A site that mixes acidic side chains with exposed aromatic rings poses an awkward problem: a binder has to cover the greasy patches without stranding a charge away from water. The target here, a calcium-binding protein from Bacteroidota, presented such a surface to an antibody Fv.

Target: MNTKDIEQRIENIIEDKSLNVNSANLKRYLDFIKANIELPHRVTGIESDFTYTEYGNKTPDGDKVFEIVGYEENIEDFSNIFAKVKCTDSNKEIFALQLFEFKSLEASSKEGQILADYSYWIEEYL

Starting design: VH: EVQLQQSGPELVKPGASVKISCKTSGYKFHFYDLYWVKQSLGKSLEWIGGNLFVRRKTTYKQFFKGKATLTVDKSSSTAYMELRSLTSEDSAVYYCARVSYALGYSIGFWGQGTSVTVSS VL: DIVMTQSQKFMSTSVGDRVSVTCKSSQNIGEYLAWYQQKPGQSPKALIYSASNRASGVPDHFTGSGSGTDFTLTISNVQSADLAEYFCQQGLGEPITFGGGTKLEIK

This is the structural model for those sequences.
Amino acid sequence: MNTKDIEQRIENIIEDKSLNVNSANLKRYLDFIKANIELPHRVTGIESDFTYTEYGNKTPDGDKVFEIVGYEENIEDFSNIFAKVKCTDSNKEIFALQLFEFKSLEASSKEGQILADYSYWIEEYL
Amino acid sequence: EVQLQQSGPELVKPGASVKISCKTSGYKFHFYDLYWVKQSLGKSLEWIGGNLFVRRKTTYKQFFKGKATLTVDKSSSTAYMELRSLTSEDSAVYYCARVSYALGYSIGFWGQGTSVTVSS
Amino acid sequence: DIVMTQSQKFMSTSVGDRVSVTCKSSQNIGEYLAWYQQKPGQSPKALIYSASNRASGVPDHFTGSGSGTDFTLTISNVQSADLAEYFCQQGLGEPITFGGGTKLEIK
Repeated sequence: MNTKDIEQRIENIIEDKSLNVNSANLKRYLDFIKANIELPHRVTGIESDFTYTEYGNKTPDGDKVFEIVGYEENIEDFSNIFAKVKCTDSNKEIFALQLFEFKSLEASSKEGQILADYSYWIEEYL
Repeated sequence: EVQLQQSGPELVKPGASVKISCKTSGYKFHFYDLYWVKQSLGKSLEWIGGNLFVRRKTTYKQFFKGKATLTVDKSSSTAYMELRSLTSEDSAVYYCARVSYALGYSIGFWGQGTSVTVSS
Repeated sequence: DIVMTQSQKFMSTSVGDRVSVTCKSSQNIGEYLAWYQQKPGQSPKALIYSASNRASGVPDHFTGSGSGTDFTLTISNVQSADLAEYFCQQGLGEPITFGGGTKLEIK
């Protein structure tokens, strides 16, 4: 993976050479996601927040599949983008989870690259 | 592995102040909100407020405004709570706690607690 | 503030029994309810989230159920290690609020 290529793609999307994670740049990235990823979109990879206890184990279910069905539009209220997701095995509850924690099930697709680049940006620059 | 390591017990006199620390590890400090919770002897848990990094604010339950001050040192991944003008009603165990967003505002990880005893 | 009520403050049981800890909310909170276990001298620990999902590593003899305003934590085949206080907590909104706790004692 060439980090220079990743950062160039991010720079092109947010139009900011600094790669700062701020509300304006997050809005531009979210607009790009909405224009280039059709919903629902299947994702996985969530490992945290459902699962750690004093009993010591990470969830065994980091591969649990969700569908992105929307995004939290109040960008100014958050430090990063939240996705509205539902679990594919229940279809009844919509959760708001941090988008950067997900990986596309279509990892080699254009959509997969956009989400992977977003996760890189947040993990390295936030 | 996520850990929240709190400072040790405090025995203080009425009117004094105390500053409790919560050093975090095993995750990126500013990716999750951090709550503070009070547990008095024989009473339930009370939410004090939090350093809400994801929501870019610091918030307090109304009762604790003026009593508690929540600050952070991002470079050391440490949160602080200062309690001032202590009275016997402030004697409690105080917890820092990392917020889970998966299903509302639940708590996945608790610090070990800091006992504060206010006695004359 | 959303008031959480655990009507039983103390429950006494024997190893091998089945016990149910109840929790009521003052308004509909959907499934935004967590259960915590606090053993003597320890911090609270996550047990159940989203009303019915066990946190990782929690033994399967703990079962959460309910939605809306009425919630139950069931402990089947009670063990001596289950001696603890159990708290419910609503996570629908801030301030998050906790039930008063239920102390489980084992005869």

All structures and outcomes below were predicted by a model, and none was tested experimentally. Binder residues are marked VH or VL and numbered sequentially along each chain.

## Design 1: CDR-H3 and CDR-L1

The first edits were VH S100G, VH Y105S and VL E31S. VH S100 lay against target D49, VH Y105 had no stable contact, and VL E31 sat near target E93. Computed binding went up, making this the baseline.

The pose shifted, bringing VH Y101 against target D49 and VH L103 against target E72 and F78. Relieving repulsion between the glutamates may have helped, though no edit was isolated.

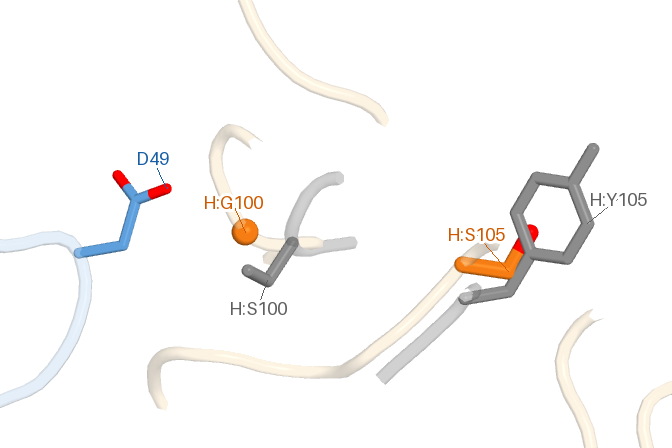
VH S100G and Y105S with target D49, showing old side chains in gray, new ones in orange and the target in blue. The close-ups each come from a single predicted structure, whose polar contacts are dashed; the text goes by what most predictions agree on, which may be fewer bonds.

## Design 2: CDR-H1 and CDR-L2

VH Y32P came with VL S52G and R54V. The tyrosine hydrogen-bonded to target E101, the serine grazed target E93, and the arginine's backbone bonded to target K64. Predicted binding held about level, and the baseline stayed.

Both bonds disappeared, but new ones may have compensated, including a salt bridge from VH K28 to target E123.

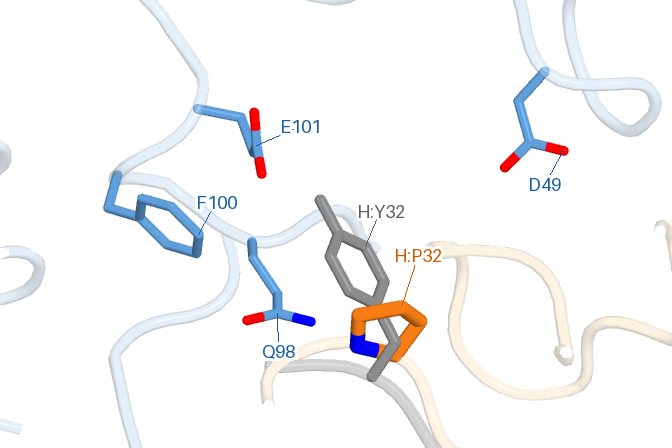
VH Y32P with target D49, Q98, F100 and E101.

## Design 3: serine and aspartate

VH R56S replaced an arginine bonded to target F78's backbone, while VH I107D replaced an isoleucine brushing target F50. The modelled interaction got much weaker.

No reliable pose emerged. Both edits made the binder more negative, probably a poor match for this acidic surface.

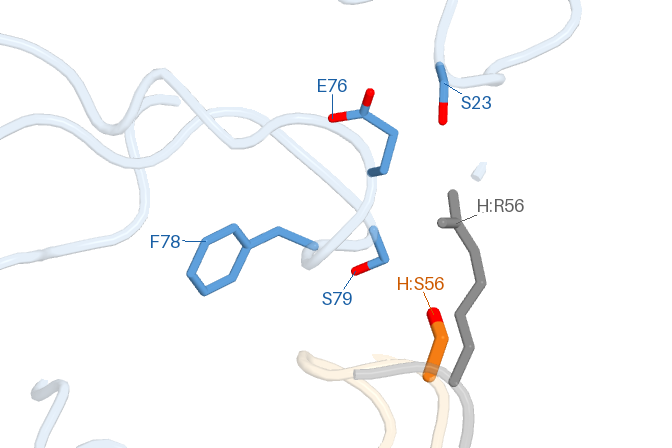
VH R56S with target S23, E76, F78 and S79.

## Design 4: aspartate and leucine

VH Y32D and G100L changed the partner of target E101 and a glycine just reaching target D49. The pair was predicted to weaken binding sharply.

The binder's placement became uncertain. Charge repulsion and crowding were both plausible causes.

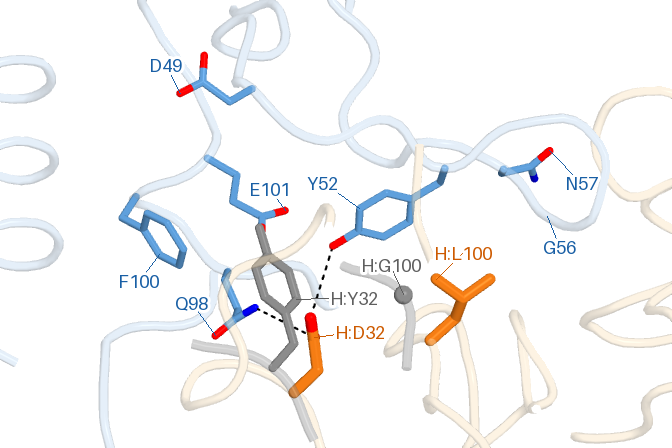
VH Y32D and G100L with target D49, Y52, Q98 and E101.

## Design 5: two polar contacts

VH Y32N altered the same tyrosine, and VH R98H replaced an arginine salt-bridged to target D49. Computed binding fell steeply, leaving no trustworthy pose.

Since design 2 tolerated losing the tyrosine, suspicion fell on the shorter, mostly neutral histidine, although the asparagine could also have contributed.

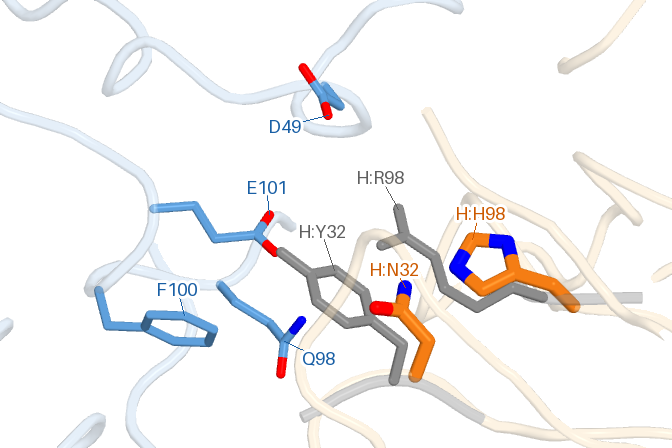
VH Y32N and R98H with target D49, Q98, F100 and E101.

## Design 6: within CDR-H3

VH L103R accompanied VH S106T. The leucine nestled among target E72, F78, F82 and A96, while the serine had no regular partner. These edits were predicted to diminish binding.

The pose was unresolved, but a charged arginine probably fitted poorly into that largely nonpolar patch.

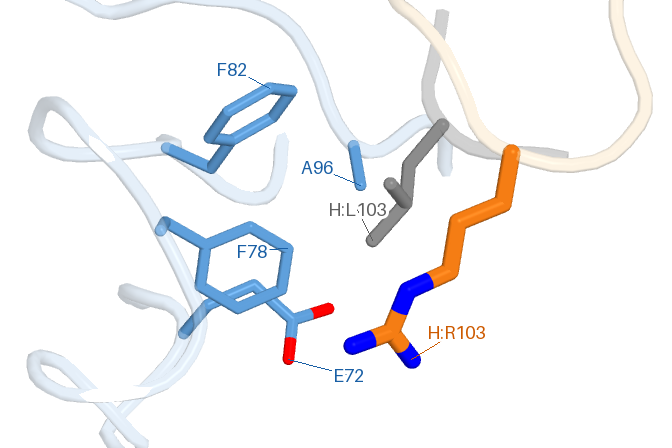
VH L103R with target E72, F78, F82 and A96.

## Design 7: two phenylalanines

VH F53T and F109M removed rings that respectively skimmed target S79 and rested on target D49. The modelled interaction weakened.

Without a dependable pose, the cause stayed unclear. Either ring might have supported its loop's shape.

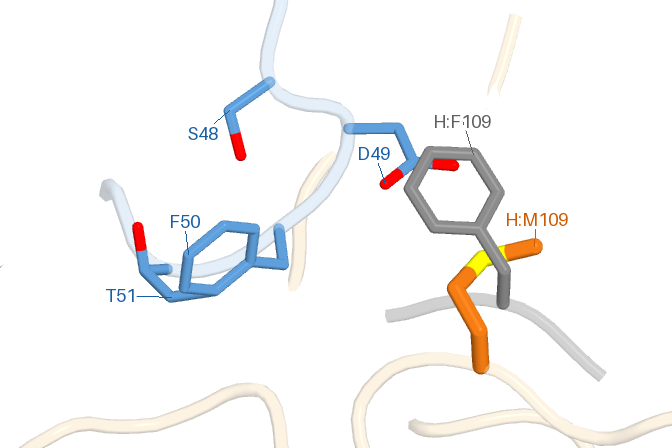
VH F109M with target S48, D49, F50 and T51.

## Design 8: neighbours in CDR-H1

VH F29I and H30V changed two residues lacking consistent target contacts. Together they were predicted to strengthen binding, and both entered the baseline.

VH V30 now met target L126, a nonpolar pairing that could explain the gain. VH I29 still had no partner but may have acted indirectly.

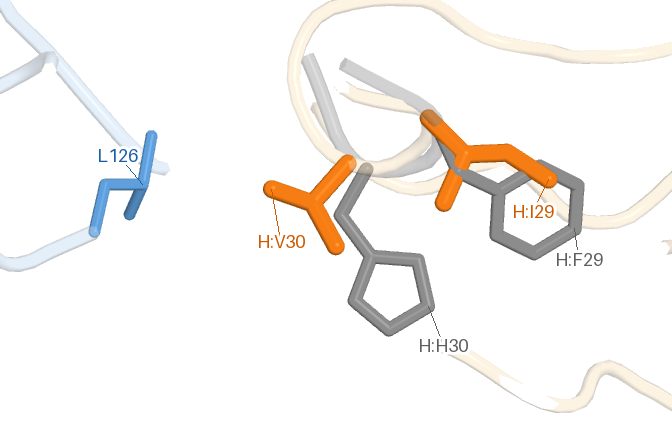
VH H30V and F29I with target L126.

## Design 9: CDR-H2 and CDR-H3

VH R56G was paired with VH Y101F. The arginine bonded to the backbone of target E76 and F78, and the tyrosine lay against target I46 and D49. Computed binding dropped a long way.

In a different pose, VH G56 made no lasting contact and VH F101 met target E54 and Y55. Losing the arginine's bonds may have released an anchor.

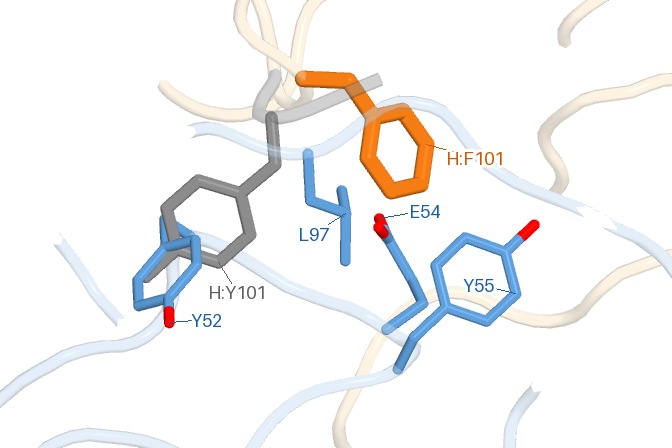
VH Y101F with target Y52, E54, Y55 and L97, with the old binder laid onto the new pose.

## Design 10: CDR-H1 and CDR-H2

VH R56G returned alongside VH F31Y, which added a hydroxyl to a ring touching target F100 and L126. The modelled interaction became far weaker.

The arginine's bonds vanished again, and VH Y31 kept target F100 but lost L126. The shared edit implicated the arginine's removal without isolating it.

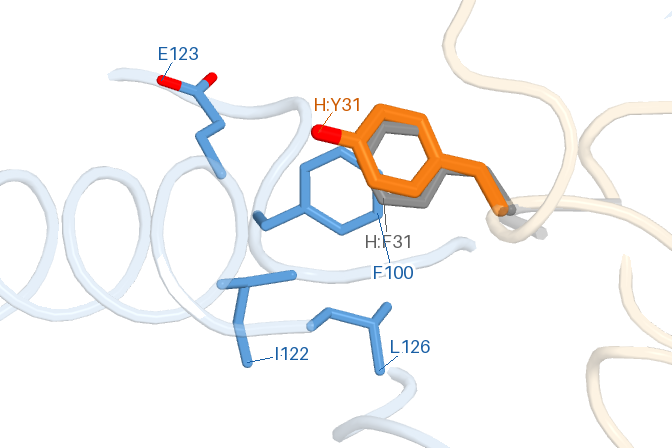
VH F31Y with target F100, I122, E123 and L126.

## Design 11: a glutamate in CDR-L3

VL E94L replaced an acid with no persistent target contact. Computed binding went down.

The leucine found no partner either, while the pose shifted and VL A55 left target F50. The contacts offered no clear cause, but removing negative charge was evidently not always helpful.

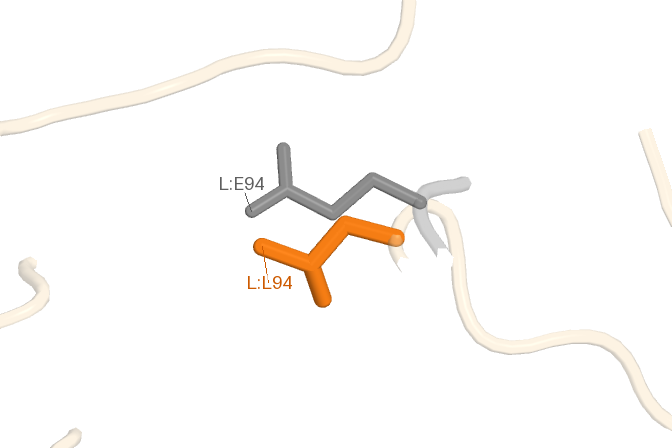
VL E94L, with no target residue close enough to draw.

## Design 12: a serine in CDR-H3

VH S106G removed a side chain resting on target F50. This single edit was predicted to boost binding greatly and joined the baseline.

The glycine itself made no stable contact, but VH A102 gained target F95 and VH Y32 gained target Q98. Glycine's backbone freedom probably let the loop settle more favorably.

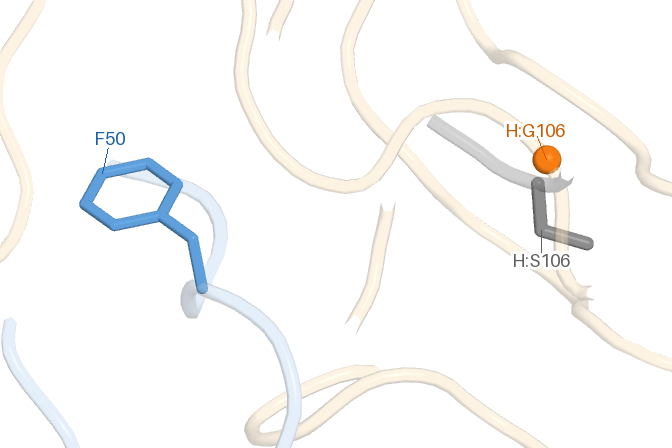
VH S106G with target F50.

## Design 13: a serine in CDR-L2

VL S50L enlarged a residue that only grazed target E93. Computed binding was essentially unchanged, so the edit was dropped.

The leucine reached target F95, perhaps adding little because other binder residues already covered that ring.

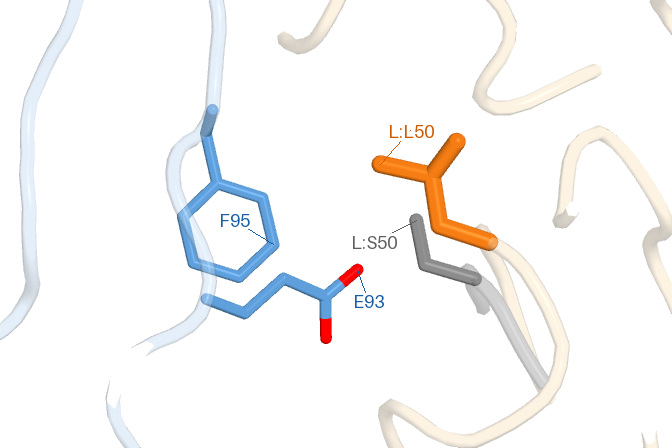
VL S50L with target E93 and F95.

## Design 14: an isomer and a reversal

VH I29L and G100S changed two positions without steady target partners. They were predicted to weaken binding substantially.

Neither gained a contact, and VH Y32 lost target Q98 as the pose moved. Altered loop geometry, from either edit, was a possible cause.

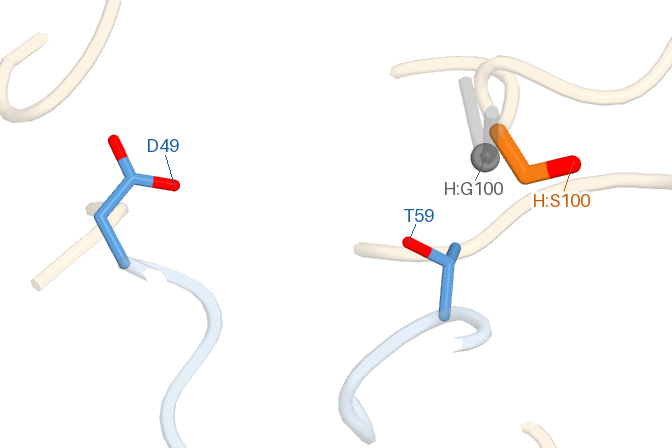
VH G100S with target D49 and T59.

## Design 15: across both chains

VH K28D and F31A came with VL S56T. The lysine bonded to target L126's backbone, the phenylalanine touched target F100, E123 and L126, and the serine brushed target Y52. Computed binding plunged.

VH D28 lost the bond, and VH A31 no longer reached target E123 or L126. New bonds from VL T56 to the backbone of target D49 and F50 apparently could not compensate.

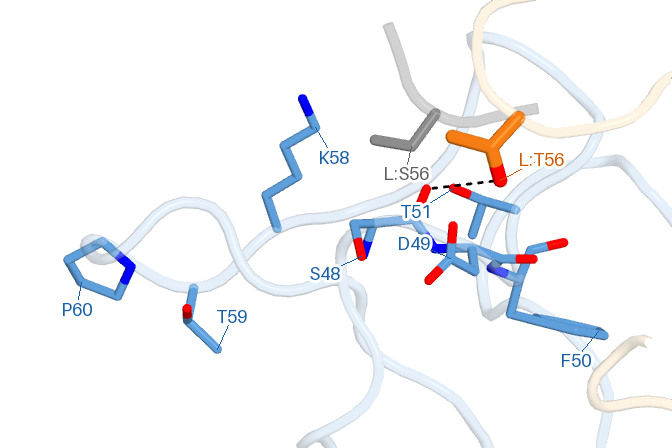
VL S56T with target S48, D49, F50 and T51.

## Design 16: smaller side chains in CDR-H3

VH Y101G removed a ring lightly touching target D49, A96, L97 and E101. VH L103A shortened the leucine against target F78, F82 and A96. The modelled interaction weakened greatly.

Neither replacement held a contact, and VH A102 lost target F95. Lost nonpolar packing was the likely reason, consistent with design 6.

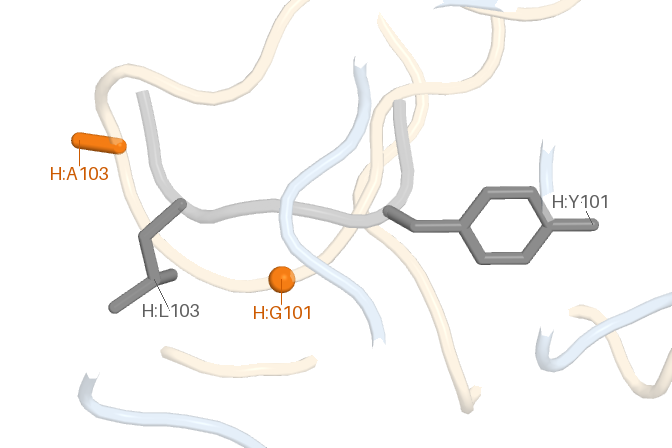
VH Y101G and L103A, with the old binder laid onto the new pose and no target residue close enough to draw.

## What this target wants

Design 12 was the best overall, with far stronger predicted binding than the start. It carried VH F29I, H30V, S100G, Y105S and S106G, plus VL E31S.

Final design: VH: EVQLQQSGPELVKPGASVKISCKTSGYKIVFYDLYWVKQSLGKSLEWIGGNLFVRRKTTYKQFFKGKATLTVDKSSSTAYMELRSLTSEDSAVYYCARVGYALGSGIGFWGQGTSVTVSS VL: DIVMTQSQKFMSTSVGDRVSVTCKSSQNIGSYLAWYQQKPGQSPKALIYSASNRASGVPDHFTGSGSGTDFTLTISNVQSADLAEYFCQQGLGEPITFGGGTKLEIK

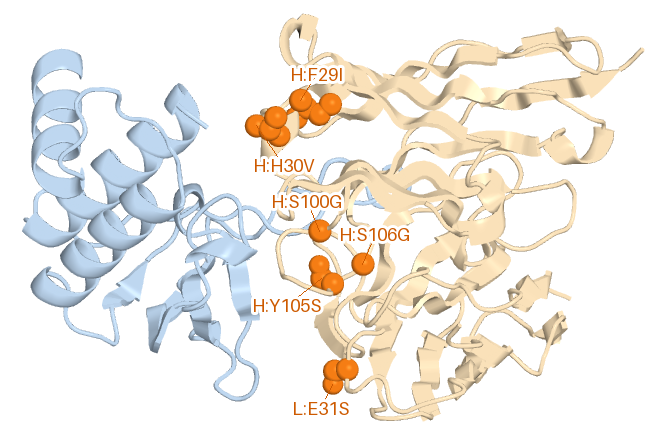
The final complex, with the target pale blue, the binder pale orange and side chains that differ from the start as orange spheres.

The predictions favored nonpolar side chains on the target's greasy patches: VH V54 and L103 on target F78 and F82, VH F31 on target F100 and L126, VH V30 on target L126, and VH A102 and VL Y49 on target F95.

Around these, VH K28 and R56 offered positively charged hydrogen-bond donors to the target backbone. VL N53 bonded to target E93, and the apparently more replaceable VH Y32 to target E101. Glycine was favored at VH 106 and, less certainly, at VH 100.

Although mostly based on combined edits, the predictions argued against adding acids near this site, removing VH R56 or R98, and shrinking VH F31 or L103. Charge at VH 103 also looked unfavorable.